The target is a bacterial GCN5-related N-acetyltransferase: MDIKNTDSFKVDFSKVDIIPATLSHCESLMEFGRELPSFYSNIEFLKKDLFDPLKCFFVAIYEDLVVGFISFFKLYDEIHLAYIYVKRDFRNFGLGKRLFKFAYDKFYLKGKEIWLEVETTNTAACLFYTKLGFRIVYKRKNYYGENKDAWIMKREA

The starting binder is a nanobody: DVQLVESGGGLVQPGGSLRLSCAASGRTFSSYDYGWFRQAPGKAREFVVAIDPDGSTLDAVSLEGRFTISRDNAKNTVYLQINSLRPEDTAVYYCASQPSLRDRLIRIVTHPDYWGQGTLVTVSS

The two are predicted to dock like this:
Amino acid sequence: MDIKNTDSFKVDFSKVDIIPATLSHCESLMEFGRELPSFYSNIEFLKKDLFDPLKCFFVAIYEDLVVGFISFFKLYDEIHLAYIYVKRDFRNFGLGKRLFKFAYDKFYLKGKEIWLEVETTNTAACLFYTKLGFRIVYKRKNYYGENKDAWIMKREA
Amino acid sequence: DVQLVESGGGLVQPGGSLRLSCAASGRTFSSYDYGWFRQAPGKAREFVVAIDPDGSTLDAVSLEGRFTISRDNAKNTVYLQINSLRPEDTAVYYCASQPSLRDRLIRIVTHPDYWGQGTLVTVSS
């Protein structure tokens, strides 16, 4: 609940920290995940994945509150940007890019192709990924359900 | 242990349409992903389109939607419908397949497990 969600609300973004997710963050991630396609249906699966060495989860923290997160999955020989979320009041100030760069460096992704899927109608997310160096290469028809297609985007190594 | 045999290639005029078939044998058809590739003279083989067992497709954006894949599980056959044919579509067309893993359809682009022999499509006026 954000009772200060007005035009006068100001965030000191220098006070946002990015750290590895822990079990104490999982309830916040589940809450944010309701806005994400194909997020975990059960918190216990998320908790298990926090300890998977092929997956990473990093959270953005402001005044002890989780305000965003990112996750990469190493799936066989592919690297996927699995999730990225930033709370609405924290968007458009570069926090998504900070999350990406932090996780990219910390998870040792330099020199590697990265893939993602995004709903074709989510223009804001597509623009964001394009600014990170992703380009649209394929379309998955009906990936998110009937007539809900995905762009497959790739970032070159 | 999967055998793929393409057919339906031939000479067609620009603006025409053609349907290619890929007959699959050897393994349970319904549990495999299928894709189409092509190789034009003097060029590298390129991905065209793929389909998983649920009918979801992976389409190359650069080909502008002129290529439609479908599958008929009862006939163990995959089809490629090519519309609005252009001279640059002249190529040998290959069927390819792999065992389906839901999060791995993209793998067919680089590392499909099985290939057919190809069928030639020539587009000329």
């Amino acid at each position: 609940m954000d009772i200060k969600n007005t035009d006068s609300f100001k965030v000191d973004f220098s006070k946002v920290d990015i750290i590895p997710a822990t079990l104490s963050h999982c309830e916040s991630l589940m809450e944010f995940g309701r806005e994400l396609p194909s997020f975990y249906s059960n918190i216990e699966f998320l908790k298990k994945d926090l300890f998977d060495p092929l997956k990473c989860f990093f959270v953005a923290i402001y005044e002890d509150l989780v305000v965003g997160f990112i996750s990469f999955f190493k799936l066989y020989d592919e690297i996927h940007l699995a999730y990225i979320y930033v709370k609405r009041d924290f968007r458009n100030f570069g926090l998504g890019k900070r999350l990406f760069k932090f996780a990219y460096d910390k998870f040792y992704l330099k020199g590697k192709e990265i893939w993602l899927e995004v709903e074709t109608t989510n223009t804001a997310a597509c623009l964001f990924y394009t600014k990170l160096g992703f380009r649209i290469v394929y379309k998955r028809k009906n990936y998110y359900g009937e007539n809900k297609d995905a762009w497959i985007m790739k970032r070159e190594a | 242990d999967v055998q793929l045999v393409e057919s339906g290639g031939g000479l067609v005029q620009p603006g025409g349409s053609l349907r290619l078939s890929c007959a699959a044998s050897g393994r349970t058809f319904s549990s495999y992903d299928y894709g189409w590739f092509r190789q034009a003279p003097g060029k590298a083989r390129e991905f065209v389109v793929a389909i998983d067992p649920d009918g979801s497709t992976l389409d190359a954006v650069s080909l502008e939607g002129r290529f439609t894949i479908s599958r008929d599980n009862a006939k163990n056959t995959v089809y490629l419908q090519i519309n609005s044919l252009r001279p640059e579509d002249t190529a040998v067309y290959y069927c390819a397949s792999q065992p389906s893993l839901r999060d791995r359809l993209i793998r067919i682009v680089t590392h499909p497990d099985y290939w057919g022999q190809g069928t030639l499509v020539t587009v000329s006026s």

The site centres on the target's strand from I136 to R140 and the loop residue K141, with W115 and a patch of Y76, D77 and E78 nearby. Binder T57, D59 and V61 form backbone hydrogen bonds along this stretch, while several binder side chains gather around target Y138 and the CDR3 loop reaches the acidic patch. Numbering runs sequentially along each chain and follows no antibody scheme.

Every structure and effect on binding here is a computed prediction, with nothing measured. Each variant is compared with the template, the best design so far.

Q: I'm tempted to drop S56→G + I106→V from the panel. Would that mean missing a better binder?

A: No, it is predicted to bind about the same. Glycine gives up the serine's hydrogen bonds to target R140 and K141, and the shorter valine keeps target W115 but loses Y138. Those lost contacts appear dispensable, and the template stays.

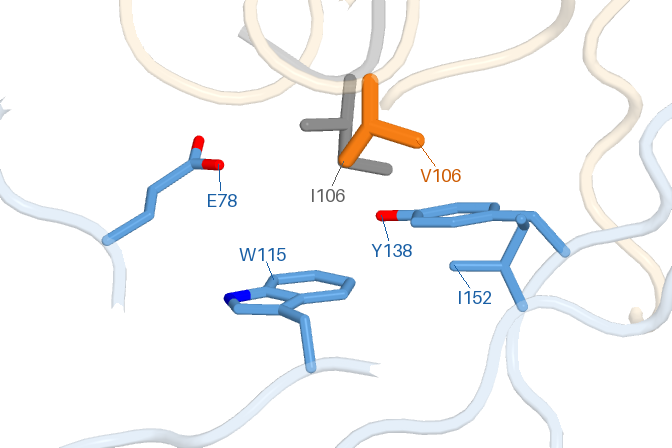
I106→V near target W115 and Y138, with the old side chain gray, the new one orange and target residues blue. Each close-up shows one of several predicted models, with close polar atoms joined by dashes; the text goes by what most predictions agree on, which may be fewer bonds.

Q: What does I106→G do to affinity for the target?

A: Predicted affinity decreases. Isoleucine rests against target W115 and Y138, whereas the glycine variant cannot be placed reliably. Since valine is tolerated, the position probably needs at least some side chain to cover the tryptophan.

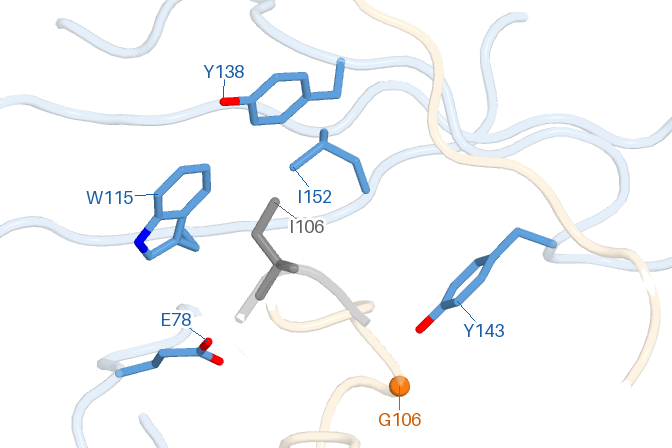
I106→G laid onto the template's pose, near target W115, Y138 and I152.

Q: After L58→R, how well does this nanobody bind?

A: Far less well, by prediction. Leucine in CDR2 lies against target Y138 and R140, and with arginine no dependable pose emerges. A likely cause is that a compact hydrophobic group gives way to a positive charge beside the target's own arginine.

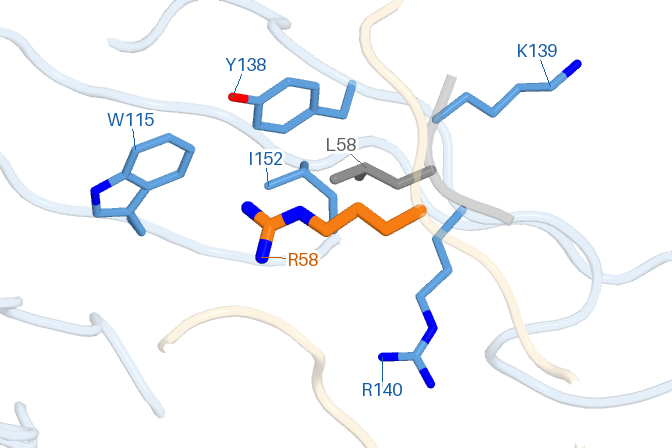
L58→R with target Y138, K139 and R140.

Q: Would replacing the template with L58→G + D103→Q improve our hit?

A: No, it is a large predicted setback, and the binding arrangement becomes uncertain. Binder D103 has no stable target contact to lose, so suspicion falls on removing the leucine from target Y138 and R140, though the swaps are not tested separately.

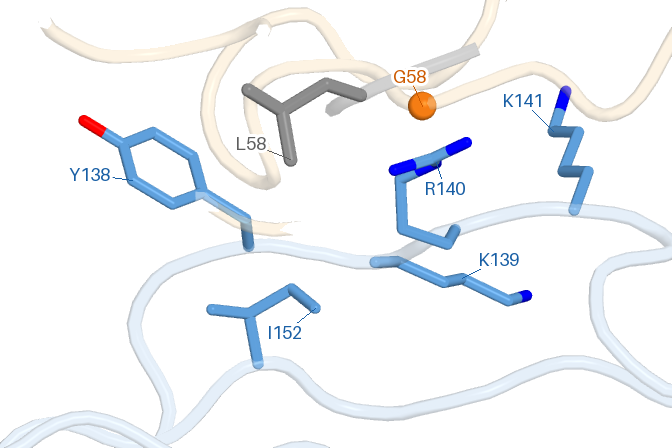
L58→G with target Y138, R140 and their neighbours.

Q: If I leave out H111→K, do I miss a better binder?

A: No, modelled binding is about unchanged. The CDR3 histidine only grazes target D77, and lysine forms a salt bridge with it. Exposed charge pairs often earn little because water already solvates both partners well, which may apply here.

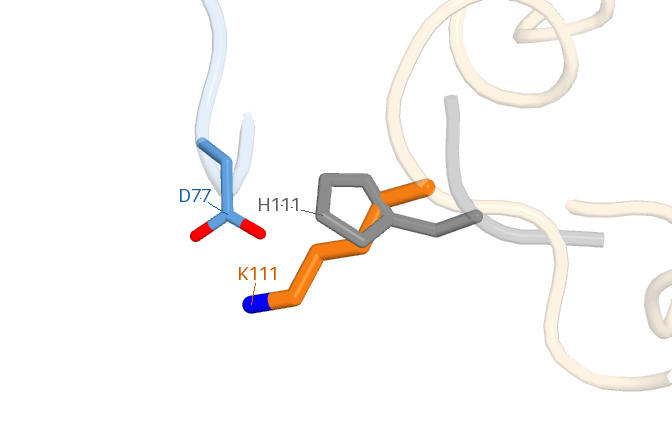
H111→K beside target D77.

Q: How does T57→Y + L58→T affect affinity?

A: Computed affinity falls, and the variant has no trustworthy pose. In the template, T57 bonds backbone to backbone with target K141, and L58 covers target Y138 and R140. A small polar threonine plausibly replaces leucine poorly, but the tyrosine may also contribute.

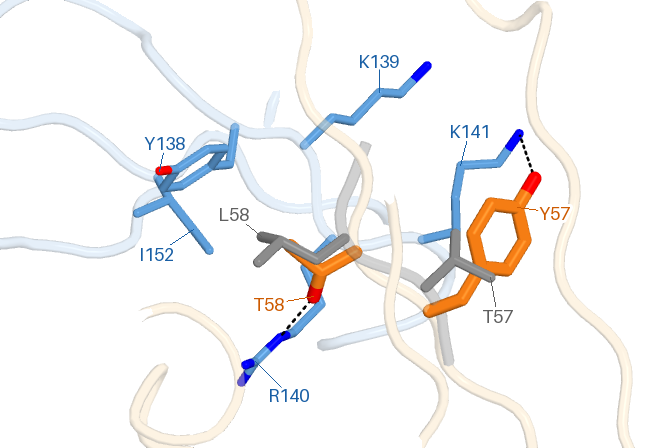
T57→Y + L58→T along target Y138 to K141.

Q: With R104→Y + I106→L in place, how well does the nanobody bind?

A: Better than before, by prediction, and this becomes the template. Binder R104 touches target Y76 and forms salt bridges with D77 and E78. Tyrosine keeps the Y76 contact, adds packing against target L75 and H80, and hydrogen-bonds to E78 and H80. Leucine retains target W115 and Y138 while also reaching I152, and binder T110 gains a hydrogen bond to target E78. Broader packing seems to outweigh the lost salt bridges, although neither swap can take the credit alone.

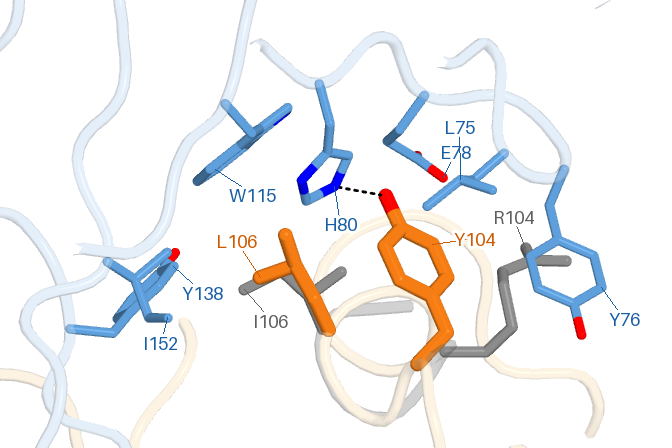
R104→Y + I106→L among target L75, Y76, E78, H80, W115, Y138 and I152.

Q: Would moving to L106→K + V109→T be an improvement?

A: No, it is a lateral change in the prediction, so the template stays. Lysine keeps the leucine's contacts with target W115, Y138 and I152, presumably through its hydrocarbon stem, and adds a salt bridge to target E78. Threonine meets target Y138 as valine does. Elsewhere, binder V61 gains target I136, while some CDR3 packing against target L75 and Y76 disappears, so gains and losses may cancel.

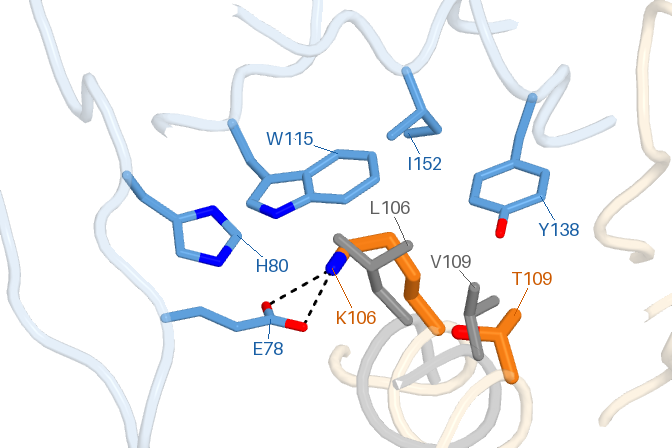
L106→K + V109→T near target E78, W115, Y138 and I152.

Q: Suppose I drop T57→F + R107→V. Am I passing over a better binder?

A: No, drop it, as predicted binding declines sharply. In the template, T57 pairs with the backbone of target K141 and R107 leans on target Y76. The variant lacks a reliable pose, so contacts cannot tell us whether the added ring or the missing arginine matters more.

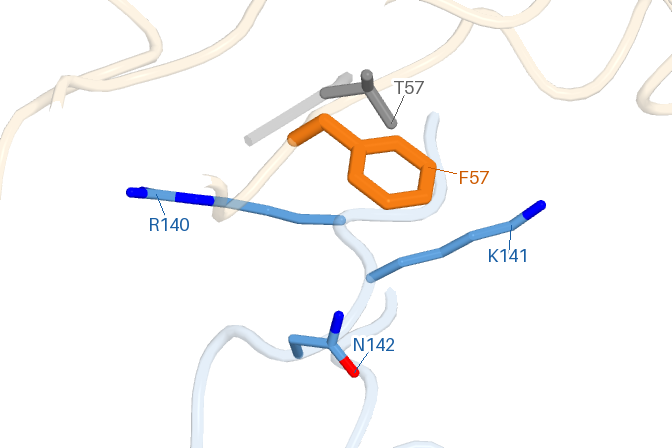
T57→F beside target R140, K141 and N142.

Q: What is the effect of T57→W + L105→F on affinity?

A: Predicted affinity drops steeply. Tryptophan keeps the backbone bond to target K141 and also packs against that residue, while phenylalanine touches target R140 as leucine does. Binder L58 gains target I152, and binder D59 loses its salt bridge to target K141. These modest shifts do not readily explain so large a fall.

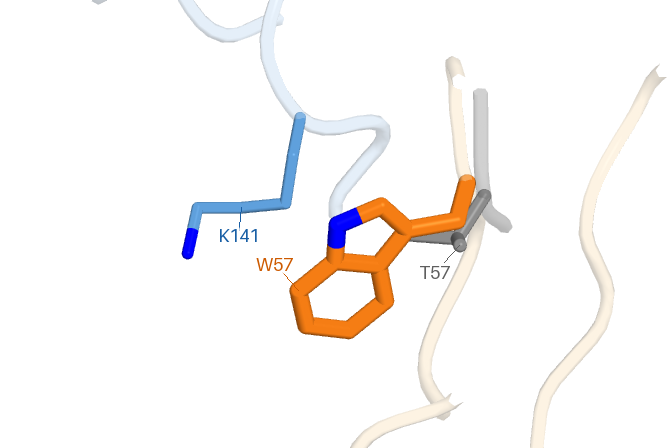
T57→W beside target K141.

Q: How well does the nanobody bind after S56→D?

A: It is expected to bind better, and the swap joins the template. Serine's hydrogen bonds to target R140 and the K141 backbone disappear, and aspartate only brushes target R140, K141 and N142. Direct contacts do not explain the gain. Longer-range attraction to the basic pair might, which also fits the lack of gain in the variant with uncharged glycine here.

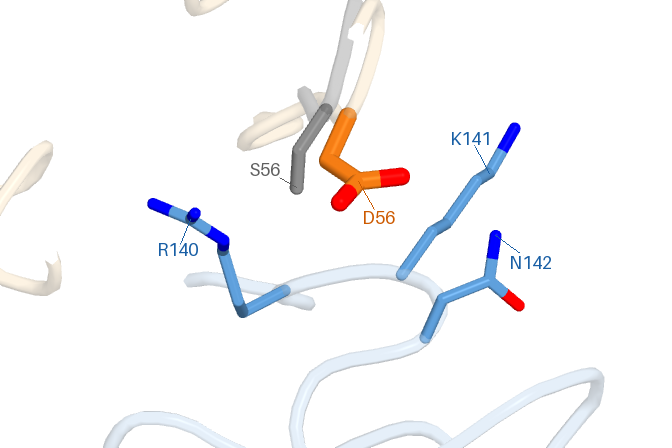
S56→D near target R140, K141 and N142.

Q: Would trading the template for the L101→E variant improve our hit?

A: No, it is a predicted setback. The CDR3 leucine sits against target Y76, and glutamate hardly reaches it. Losing hydrophobic contact probably hurts, as may bringing a negative charge toward target D77 and E78.

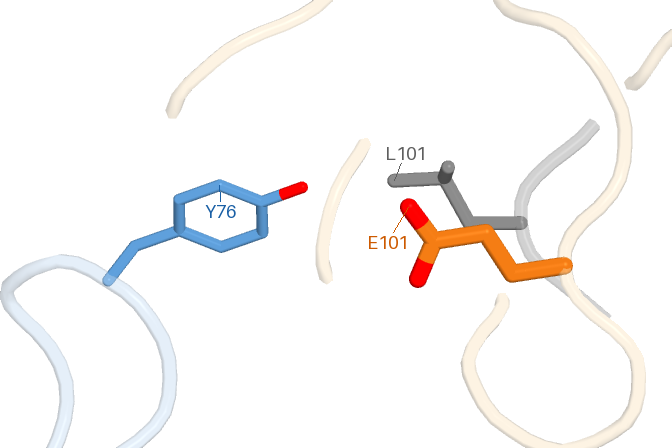
L101→E beside target Y76.

Q: Would cutting Q98→R + D103→Y from the panel cost me a better binder?

A: Yes, keep it: predicted binding improves, and it becomes the template. Neither position holds a steady contact with the target before or after. However, binder R107 now forms salt bridges with target D77 and E78, and binder V61 gains target K139, while binder L106 loses target I152. The swaps may act indirectly, reshaping CDR3 or making it more positive opposite the acidic patch, and their separate roles are unknown.

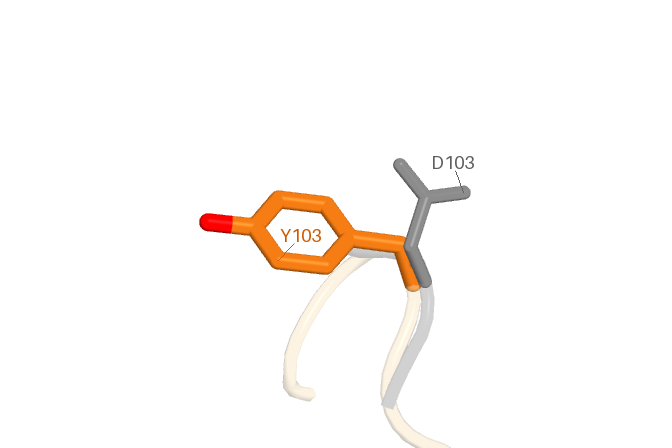
D103→Y, with no target residue close enough to draw.

Q: How does affinity respond to Y32→L + L101→E?

A: Computed affinity decreases. Position 32 in CDR1 has no lasting target contact either way, and glutamate again lets go of most contact with target Y76. Binder D56 gains a hydrogen bond to target N142, but binder V61 and Y104 lose packing against target K139 and H80, respectively. The result resembles that of L101→E alone.

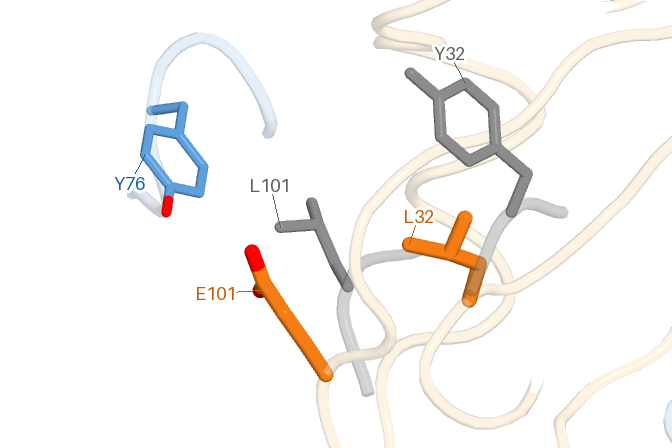
Y32→L + L101→E, with target Y76.

Q: After S31→D + L101→E, how well does it bind?

A: Less well, by prediction. Neither residue at position 31 engages the target steadily. The leucine's packing against target Y76 is lost once more, along with a hydrogen bond from binder H111 to target E78. L101→E is the likelier cause, given its effect alone.

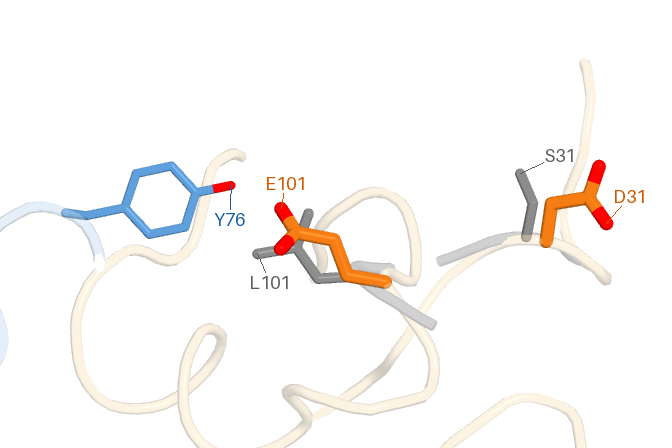
S31→D + L101→E, with target Y76.

Q: Would adopting T28→S + R107→G improve on the template?

A: No, the prediction is a setback. Position 28 makes no consistent target contact in either form, while glycine removes the arginine's salt bridges to target D77 and E78. That loss, perhaps with a more flexible CDR3, is the probable explanation.

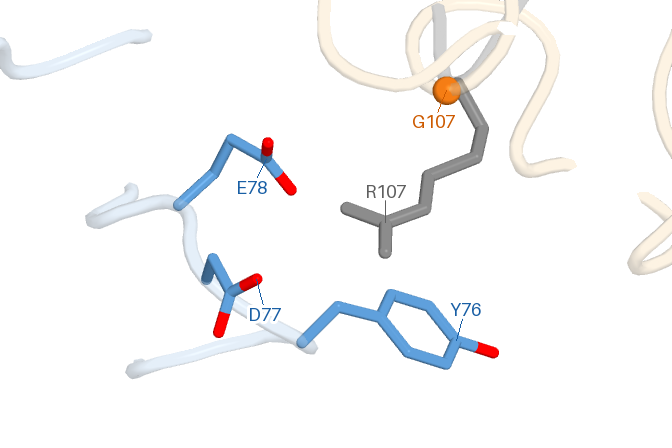
R107→G near target Y76, D77 and E78.

The best design overall carries S56→D + Q98→R + D103→Y + R104→Y + I106→L. It has a confidently modelled interface and is predicted to bind far better than the starting nanobody.

Its sequence is: DVQLVESGGGLVQPGGSLRLSCAASGRTFSSYDYGWFRQAPGKAREFVVAIDPDGDTLDAVSLEGRFTISRDNAKNTVYLQINSLRPEDTAVYYCASRPSLRYYLLRIVTHPDYWGQGTLVTVSS

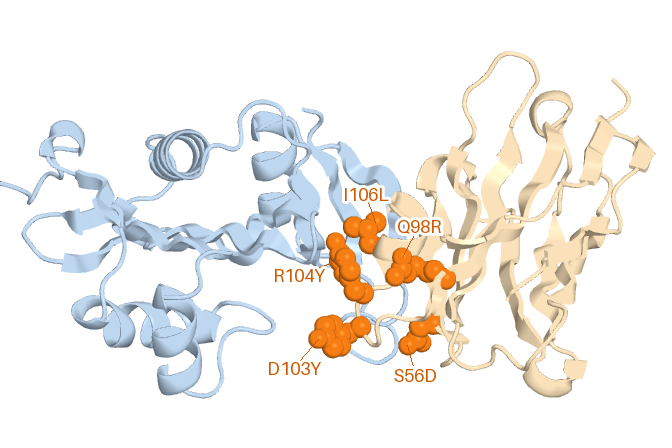
The whole final complex, with the target pale blue, the binder pale orange and side chains that differ from the start as orange spheres.

Along the target's strand, the predictions favor a binder that keeps backbone pairing through T57, D59 and V61 and surrounds target Y138 with F47, L58, A60, V61 and V109. Acidic binder residues suit the basic end of this stretch, where D52 pairs with target R140 and D56 lies nearby.

In CDR3, they favor leucine at 101 against target Y76 and arginine at 107 facing target D77 and E78. Position 106 needs enough hydrocarbon to cover target W115, and leucine there works well together with a tyrosine at 104 that both packs and hydrogen-bonds. Binder R98 and Y103 help as a pair, apparently indirectly.

The predictions argue against arginine or glycine at binder position 58, glycine at 106 or 107, and glutamate at 101. Every variant that replaces L58 or puts an aromatic ring at 57 fares worse, though the rings always come with a second swap. An extra salt bridge is no guarantee of a predicted gain, so charges are best added where they leave the hydrophobic packing intact.